# Nanobody variants against a SnoaL-like domain-containing protein

The target was a SnoaL-like domain-containing protein from Bacteroidota.

Target sequence: MSAKEIIKKFYDTDLAKDDSVIDMFHEDCVLHWNSSQGFTSLDKNGINHKLQEVREAFTSFNYKLSHLLQDENTVTARHTVYVTTIENPEQEEPLAHFISIWEVKDGKIYKGYEISQLLDDSTDNMTSFSEIKI

Starting nanobody, numbered sequentially along the chain: QVQLVETGGGLVQPGGSLRLSCTASGRINSFYTLNWVRQAPGKGLEWLSGIDLDFGVTYYVDSVKGRFTISRDNAKNTLYLQMNSLQPDDTAVYFCARGRSFVPPGNLDYWGQGTQVTVSS

Backbone model:
């Protein structure tokens, strides 16, 4: 599979419902994540722990890609995450917008570099990724 | 299910200090926040402080900034509220409560039983 196909398979997965997603990650993987609240880095164990927390806190956790671009083993994704919570399982809501850069190695997700913005109440922020394409 | 238990309340003289503890029965998922809320006699609930579990970012209502400090010990699943320079109008029942990290603090969905703080000479 190409790097783009590997990353698309990840984004096609409901992270709240699939407990095998961690197997897509390289043993030496690292995720560098910037949010408006801070920066953190996660290794494979840290990523697995975060995935467990998703499955515990949400009934659905779905990505909507606007762009998926490949240059050799590097893939850039622009997307929004939509969730339903355990507390409100009937109401899907957008959680955050992301730009993510992935490196693929040995057919596995090897490195990630992400920036995220939590969504606010504004109509423009909630819809901007679905209505504006690059 | 997660249980939250507050301890450390009591009687203190004006200008004194107390440290409240909130112990969770298990690890709190990082998609949640932990918060301190109080209720003074005959008054409504007042949100005081919260902490984000992913990044450790702390938040305070203006009336307690500089006097109160929220902190946590992840190894003990324990949230703390250090309260300094206590005054009689800080007399209240103090609650530990859980919220979602992406929802306004008014949507606290699970609460401890509370601990009484009385500031009196």
């Amino acid at each position: 599979m190409s790097a783009k196909e590997i990353i698309k398979k990840f984004y096609d997965t409901d992270l709240a419902k699939d407990d095998s997603v961690i197997d897509m990650f390289h043993e030496d993987c690292v995720l560098h994540w910037n949010s408006s609240q801070g920066f953190t880095s996660l290794d494979k164990n840290g990523i697995n722990h975060k995935l467990q927390e998703v499955r515990e806190a949400f009934t659905s956790f779905n990505y909507k890609l606007s762009h998926l671009l490949q240059d050799e083993n590097t893939v850039t994704a622009r997307h929004t995450v939509y969730v339903t919570t355990i507390e409100n399982p009937e109401q899907e809501e957008p959680l955050a917008h992301f730009i993510s850069i992935w490196e693929v190695k040995d057919g596995k997700i090897y490195k990630g570099y992400e920036i995220s913005q939590l969504l606010d109440d504004s109509t423009d922020n909630m819809t901007s990724f679905s209505e504006i394409k690059i | 299910q997660v249980q939250l238990v507050e301890t450390g309340g009591g009687l203190v003289q004006p200008g004194g200090s107390l440290r409240l503890s909130c112990t969770a029965s298990g690890r709190i998922n990082s998609f949640y926040t932990l918060n301190w809320v109080r209720q003074a006699p005959g008054k409504g609930l007042e949100w005081l402080s919260g902490i984000d579990l992913d990044f450790g970012v702390t938040y305070y209502v203006d009336s307690v900034k500089g006097r109160f400090t929220i902190s946590r010990d992840n190894a003990k699943n324990t949230l703390y509220l250090q309260m300094n320079s206590l005054q009689p109008d800080d007399t209240a029942v103090y609650f530990c409560a859980r919220g979602r990290s992406f929802v306004p603090p008014g949507n606290l969905d699970y609460w401890g039983q509370g601990t009484q703080v009385t500031v009196s000479s």

All structures and outcomes described here were predicted by a model, and none was measured experimentally.

## 1. Aspartate in place of Phe55

In the starting nanobody, Phe55 of CDR2 lay against the target's Trp33, Ser35 and Gln37 through Thr40. The predicted effect of aspartate on binding was strongly detrimental, and the parent sequence stayed. The complex could not be modelled with confidence, plausibly because a small, charged group could not replace a broad aromatic contact.

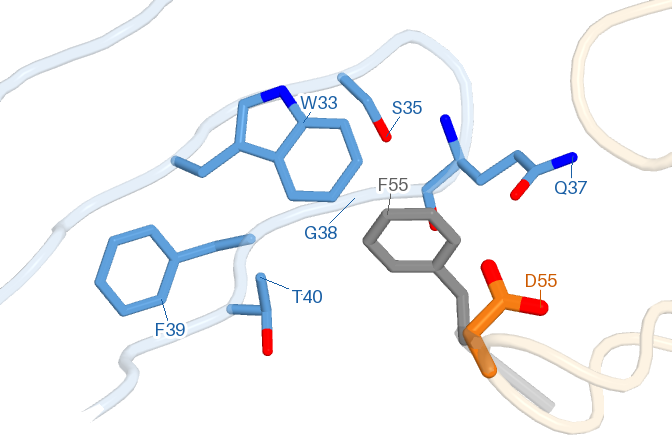
Aspartate (orange) in place of Phe55 (gray), with target Trp33, Ser35 and Gln37 through Thr40 in blue. Only one of the repeated predictions is pictured each time, with dashes for its possible hydrogen bonds; a bond that most other predictions lack is treated as absent in the text.

## 2. Asparagine in place of Ile28

Ile28 of CDR1 only grazed the target's Glu53. Judged against the parent sequence, asparagine conferred greatly diminished predicted binding and was dropped. No reliable pose emerged. So faint a contact did not explain the loss, though isoleucine may have supported the loop's shape.

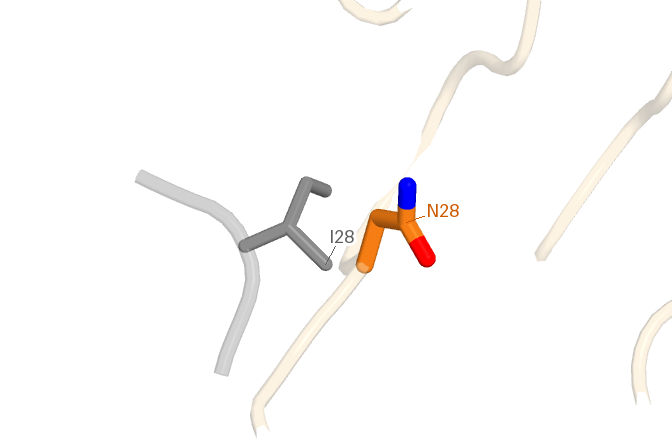
Asparagine in place of Ile28, with no target residue near enough to draw.

## 3. Glutamate in place of Asp54

Asp54 of CDR2 touched the target's Trp33 and formed a salt bridge with its Lys50. The modelled complex bearing glutamate was likely tighter, and this design became the parent sequence.

Glu54 kept those interactions and also rested against Lys50. In the shifted pose, binder Tyr32 traded its hydrogen bond to target Glu87 for contact with Ala57, and binder Phe102 reached target Glu93. Binder Arg100 lost contact with target Thr85 and the Ala57 backbone. Either the extra nonpolar methylene or the rearrangement could have helped.

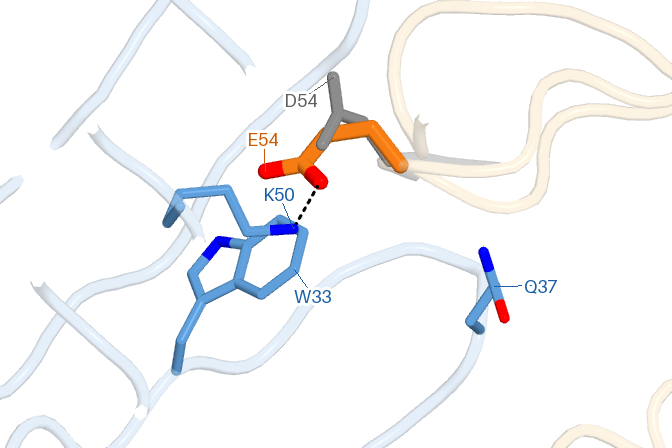
Glutamate in place of Asp54 near target Trp33, Gln37 and Lys50, with the old binder laid onto the new pose.

## 4. Leucine in place of Phe31

Phe31 of CDR1 sat against Lys50, Glu53 and Val54 on a target helix, and Phe58 just beyond it. Where leucine was introduced, predicted affinity fell sharply, so phenylalanine stayed. Leu31 touched target Ala57 instead of Lys50, and binder Phe55 lost its backbone hydrogen bond with target Gln37. Hydrophobic character alone apparently could not replace the flat ring.

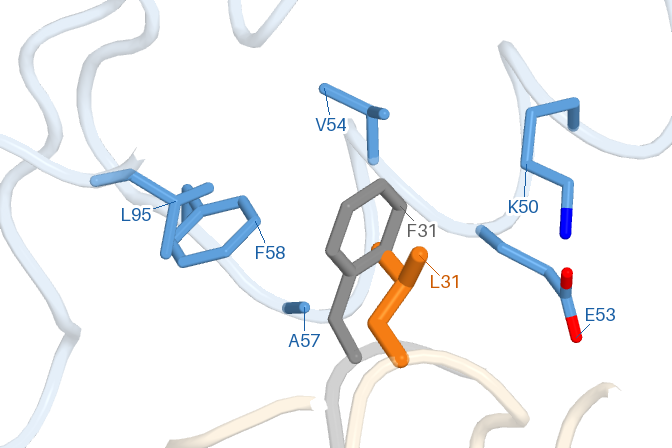
Leucine in place of Phe31, near target Lys50, Glu53, Val54, Ala57 and Phe58.

## 5. Tyrosine in place of Phe102

Phe102 of CDR3 covered the target's Phe58, Val83, Thr85, Glu93 and Leu95. The prediction flagged tyrosine as possibly neutral for affinity, and the parent sequence stood. The ring kept most of its packing while the hydroxyl hydrogen-bonded to Glu93, a bond that perhaps only repaid the cost of displacing water.

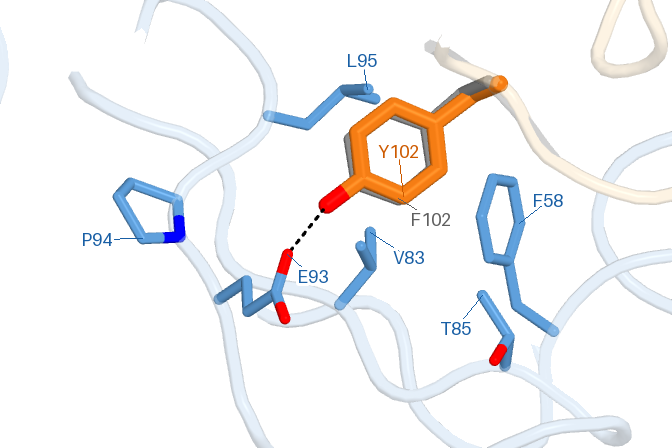
Tyrosine in place of Phe102, near target Phe58, Val83, Thr85, Glu93 and Leu95.

## 6. Valine in place of Glu54

The binder's Glu54 leaned on target Trp33 and Lys50, pairing with the lysine's charge. The computed effect of valine on binding was neutral, and glutamate was retained. Val54 touched only Trp33, suggesting that nonpolar contact with the tryptophan could make up for the salt bridge.

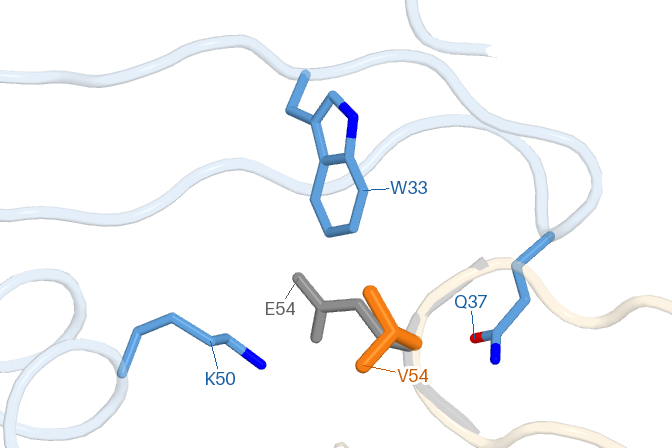
Valine in place of Glu54, beside target Trp33, Gln37 and Lys50.

## 7. Lysine in place of Glu54

This swap reversed the charge of binder Glu54, next to target Trp33 and Lys50. Compared with the parent sequence, it conferred much weaker predicted binding and was discarded. Lys54 still reached Trp33 but put a positive charge near Lys50, and binder Asp52 lost contact with target Leu118. Since valine had been tolerated, repulsion was a likelier cause than the missing salt bridge.

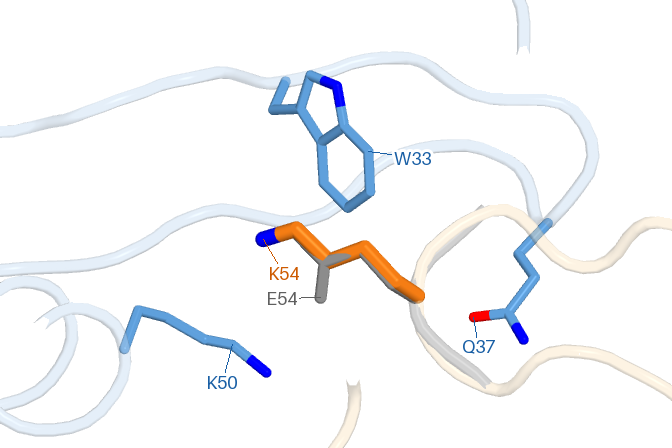
Lysine in place of Glu54, beside target Trp33, Gln37 and Lys50.

## 8. Threonine in place of Phe102

This design removed the binder ring that spanned target Phe58, Val83, Thr85, Glu93 and Leu95. The modelled complex was likely about as tight as before, and the parent sequence was kept. Thr102 held only Phe58 and Leu95, while binder Phe31 gained target Leu95 and binder Glu54 gained a backbone hydrogen bond to target Gln37. These adjustments may have offset the smaller side chain.

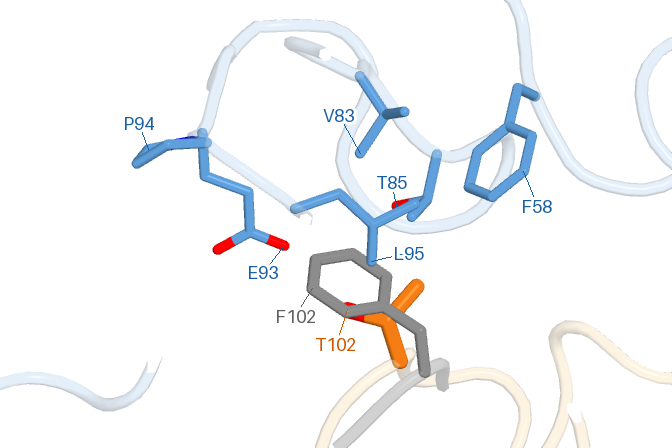
Threonine in place of Phe102, near target Phe58, Val83, Thr85, Glu93 and Leu95.

## 9. Methionine in place of Glu54

An uncharged, flexible chain replaced the binder glutamate that touched target Trp33 and paired with Lys50. Where this swap was made, predicted affinity was preserved, and Glu54 stayed. Met54 lay along both target residues without a salt bridge, again implying that nonpolar packing was sufficient here.

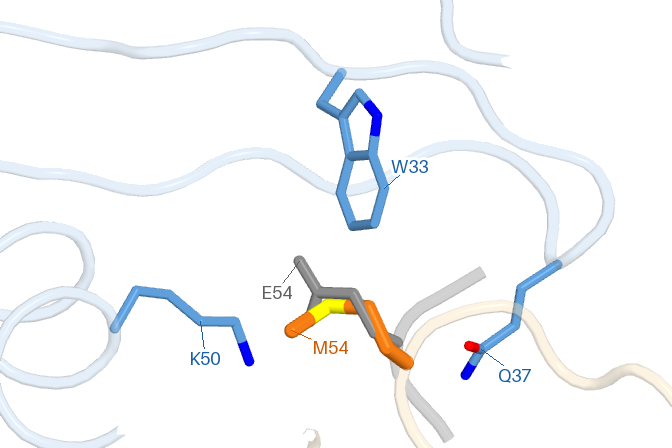
Methionine in place of Glu54, beside target Trp33, Gln37 and Lys50.

## 10. Aspartate in place of Asn29

Asn29 of CDR1 rested on target Glu53 and hydrogen-bonded to its backbone and to target Glu56. Aspartate was flagged for a possible large loss of predicted affinity and was not kept. The model gave no dependable pose. The swap probably failed because it turned a hydrogen-bond donor into a negative charge facing an acidic helix.

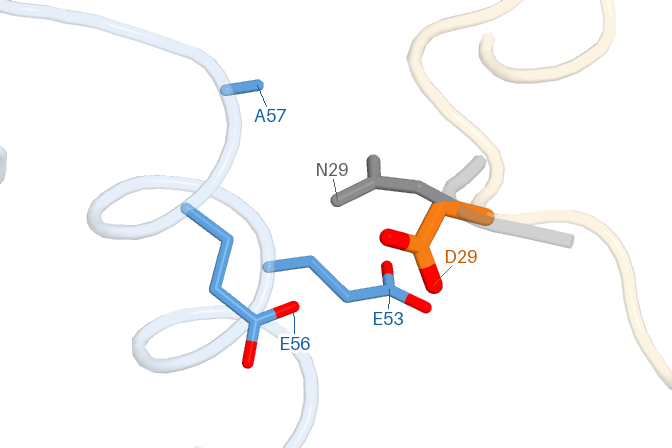
Aspartate in place of Asn29, near target Glu53, Glu56 and Ala57.

## 11. Tyrosine in place of Phe31

This swap added a hydroxyl to the binder ring seated on target Lys50, Glu53, Val54 and Phe58. Its predicted effect on binding was detrimental, leaving the parent sequence unchanged. Tyr31 left Lys50 and reached target Phe61 and Leu95, while binder Phe102 lost target Val83, Thr85 and Glu93. The largely nonpolar site seemed to fit the hydroxyl poorly.

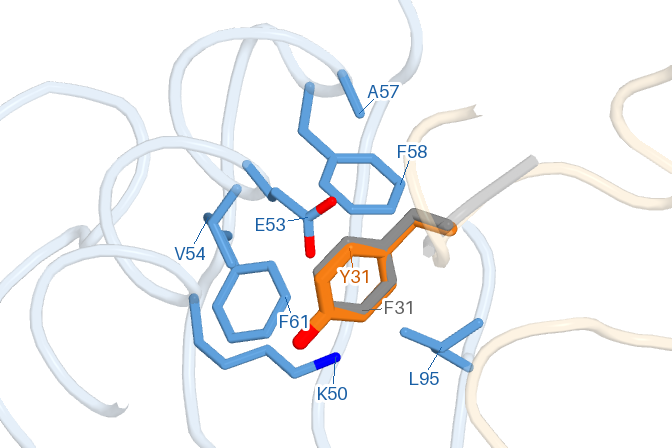
Tyrosine in place of Phe31, near target Lys50, Glu53, Val54, Phe58, Phe61 and Leu95.

## 12. Methionine in place of Tyr32

Tyr32 of CDR1 lay against the target's Ala57. Judged against the parent sequence, methionine conferred diminished predicted binding and was set aside. Met32 found no lasting target contact, and binder Asp52 lost target Leu118, although binder Phe31 gained target Leu95. A rigid ring may have rested against the helix more steadily than a flexible chain.

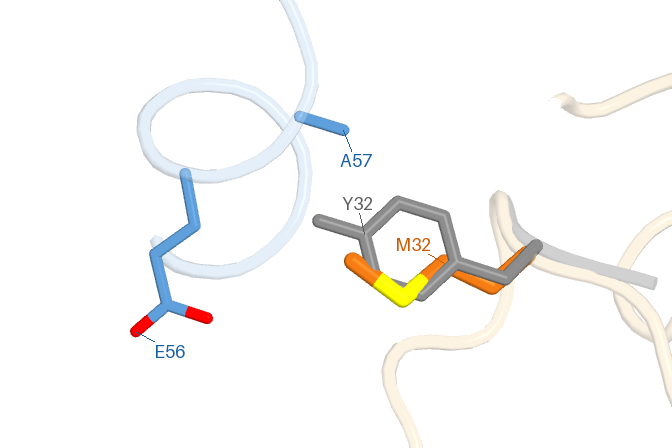
Methionine in place of Tyr32, near target Glu56 and Ala57.

## 13. Threonine in place of Arg27

Arg27 of CDR1 touched target His49 and formed salt bridges with target Glu53 and Glu56. The predicted complex bearing threonine was likely no tighter or looser, and arginine remained. Thr27 made no persistent contact with the target, so those salt bridges apparently contributed little, as is common for ion pairs exposed to water.

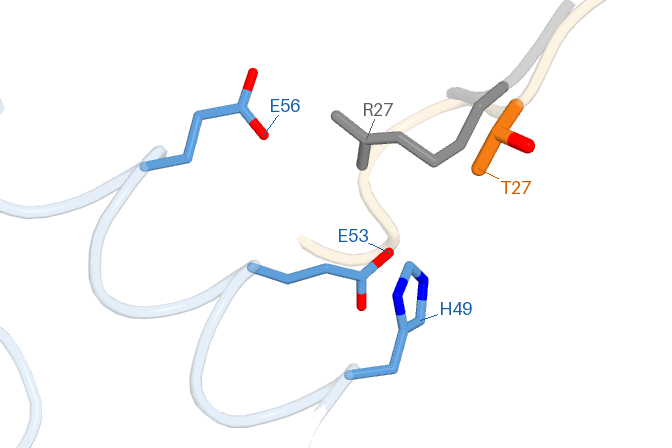
Threonine in place of Arg27, near target His49, Glu53 and Glu56.

## 14. Arginine in place of Val103

Val103 of CDR3 had no stable contact with the target. Where arginine was introduced, predicted affinity climbed, and this design, which also carried Glu54, became the parent sequence.

Arg103 formed a salt bridge with target Glu93 and hydrogen-bonded to the backbone of target Pro94 and Leu119. Binder Phe31 also gained target Leu95, while binder Arg100 packed less closely against target Glu87. Arginine's length and hydrogen-bond donors probably let it engage polar groups that valine could not.

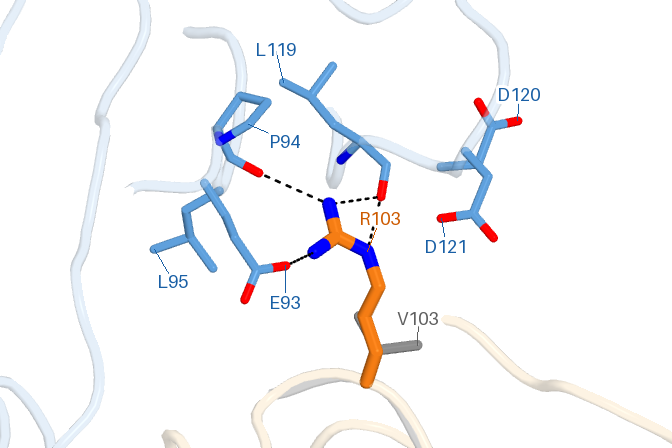
Arginine in place of Val103, near target Glu93, Pro94, Leu119, Asp120 and Asp121.

## 15. Tyrosine in place of Phe102, alongside Arg103

In the new parent sequence, Phe102 still covered target Phe58, Val83, Thr85, Glu93 and Leu95. Tyrosine was again flagged as possibly making no difference to predicted affinity, and was not adopted. It hydrogen-bonded to Glu93 but lost Phe58, and binder Phe31 lost target Leu95. The gain and the losses may have cancelled.

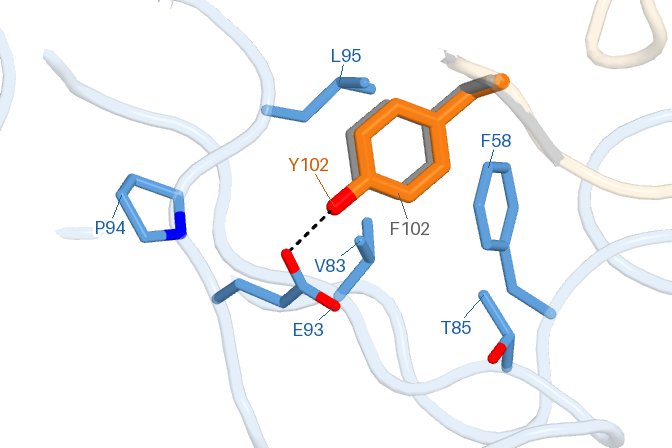
Tyrosine in place of Phe102, beside target Phe58, Val83, Thr85, Glu93 and Leu95.

## 16. Threonine in place of Phe31

The binder's Phe31 now contacted target Lys50, Glu53, Val54, Phe58 and Leu95. The computed effect of threonine on binding was severely detrimental, and phenylalanine was retained. Thr31 reached only target Phe58, which binder Phe102 no longer touched. Together with leucine and tyrosine, this pointed to a site that needed a large, wholly nonpolar ring.

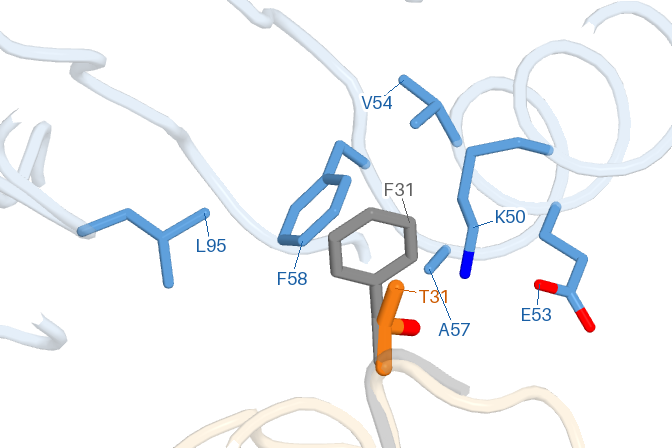
Threonine in place of Phe31, near target Lys50, Glu53, Val54, Phe58 and Leu95.

## 17. Glutamate in place of Arg100

Arg100 of CDR3 formed a salt bridge with Glu87 in a target loop. Relative to the parent sequence, glutamate conferred far weaker predicted binding and was rejected. Glu100 scarcely reached Glu87, and binder Phe31 lost target Leu95. Both the broken ion pair and repulsion between the acids could have contributed, and this design did not separate them.

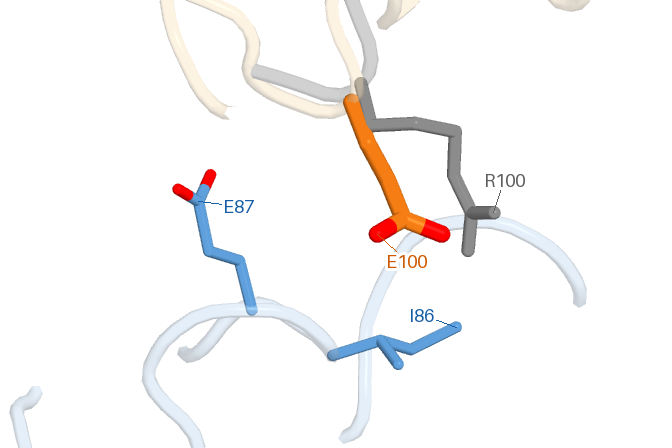
Glutamate in place of Arg100, near target Ile86 and Glu87.

## 18. Histidine in place of Ser101

Ser101 of CDR3 made no consistent contact with the target. The modelled complex bearing histidine was likely tighter than with the parent sequence, and the swap was kept. His101 hydrogen-bonded to target Glu93, and binder Arg100 settled back against target Glu87, though binder Phe55 lost a backbone hydrogen bond to target Ser35. Histidine presumably spanned a gap too wide for serine.

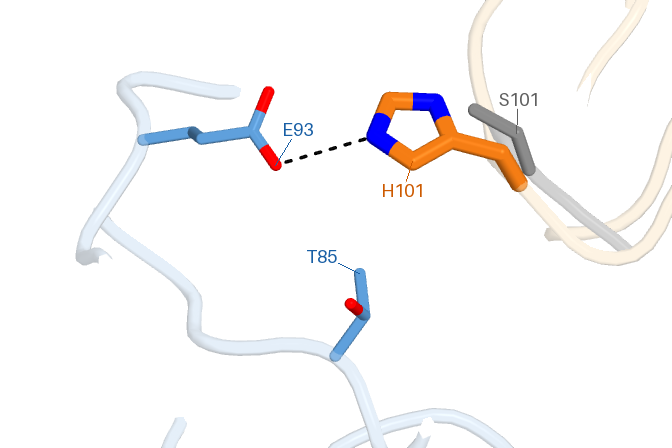
Histidine in place of Ser101, near target Thr85 and Glu93.

## The best design and what the target wanted

Design 18 was the best overall, combining glutamate in place of Asp54, histidine in place of Ser101 and arginine in place of Val103. It ranked far above the starting nanobody, and its interface was predicted with confidence.

Final sequence: QVQLVETGGGLVQPGGSLRLSCTASGRINSFYTLNWVRQAPGKGLEWLSGIDLEFGVTYYVDSVKGRFTISRDNAKNTLYLQMNSLQPDDTAVYFCARGRHFRPPGNLDYWGQGTQVTVSS

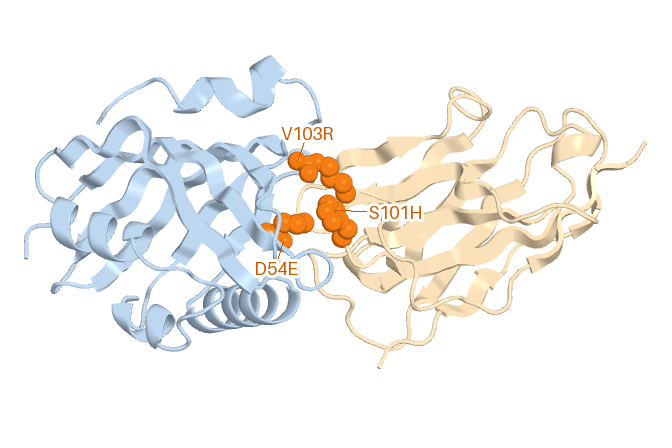
The whole final complex, with the target pale blue, the binder pale orange and side chains that differ from the start as orange spheres.

In CDR1, the predictions favored phenylalanine at 31 against target Val54 and Phe58, over leucine, tyrosine or threonine. They also favored a neutral hydrogen-bond donor at 29 facing target Glu53 and Glu56, tyrosine at 32, and isoleucine at 28 despite its slight contact. Binder Arg27 was replaceable.

In CDR2, they favored phenylalanine over aspartate at 55. In the final model, that ring lay on target Trp33, Leu95, Ala96, Phe98, Ser116 and Leu118, a more hydrophobic patch than at the start. Binder position 54 accepted glutamate, valine or methionine about equally against target Trp33.

In CDR3, they favored positive charges and hydrogen-bond donors facing the target's acids: binder Arg100 toward Glu87, and binder His101 and Arg103 toward Glu93. Position 102 tolerated phenylalanine, tyrosine or threonine despite its broad contacts. The predictions weighed heavily against an acid at binder position 29, 55 or 100, and against a positive charge at 54 beside target Lys50.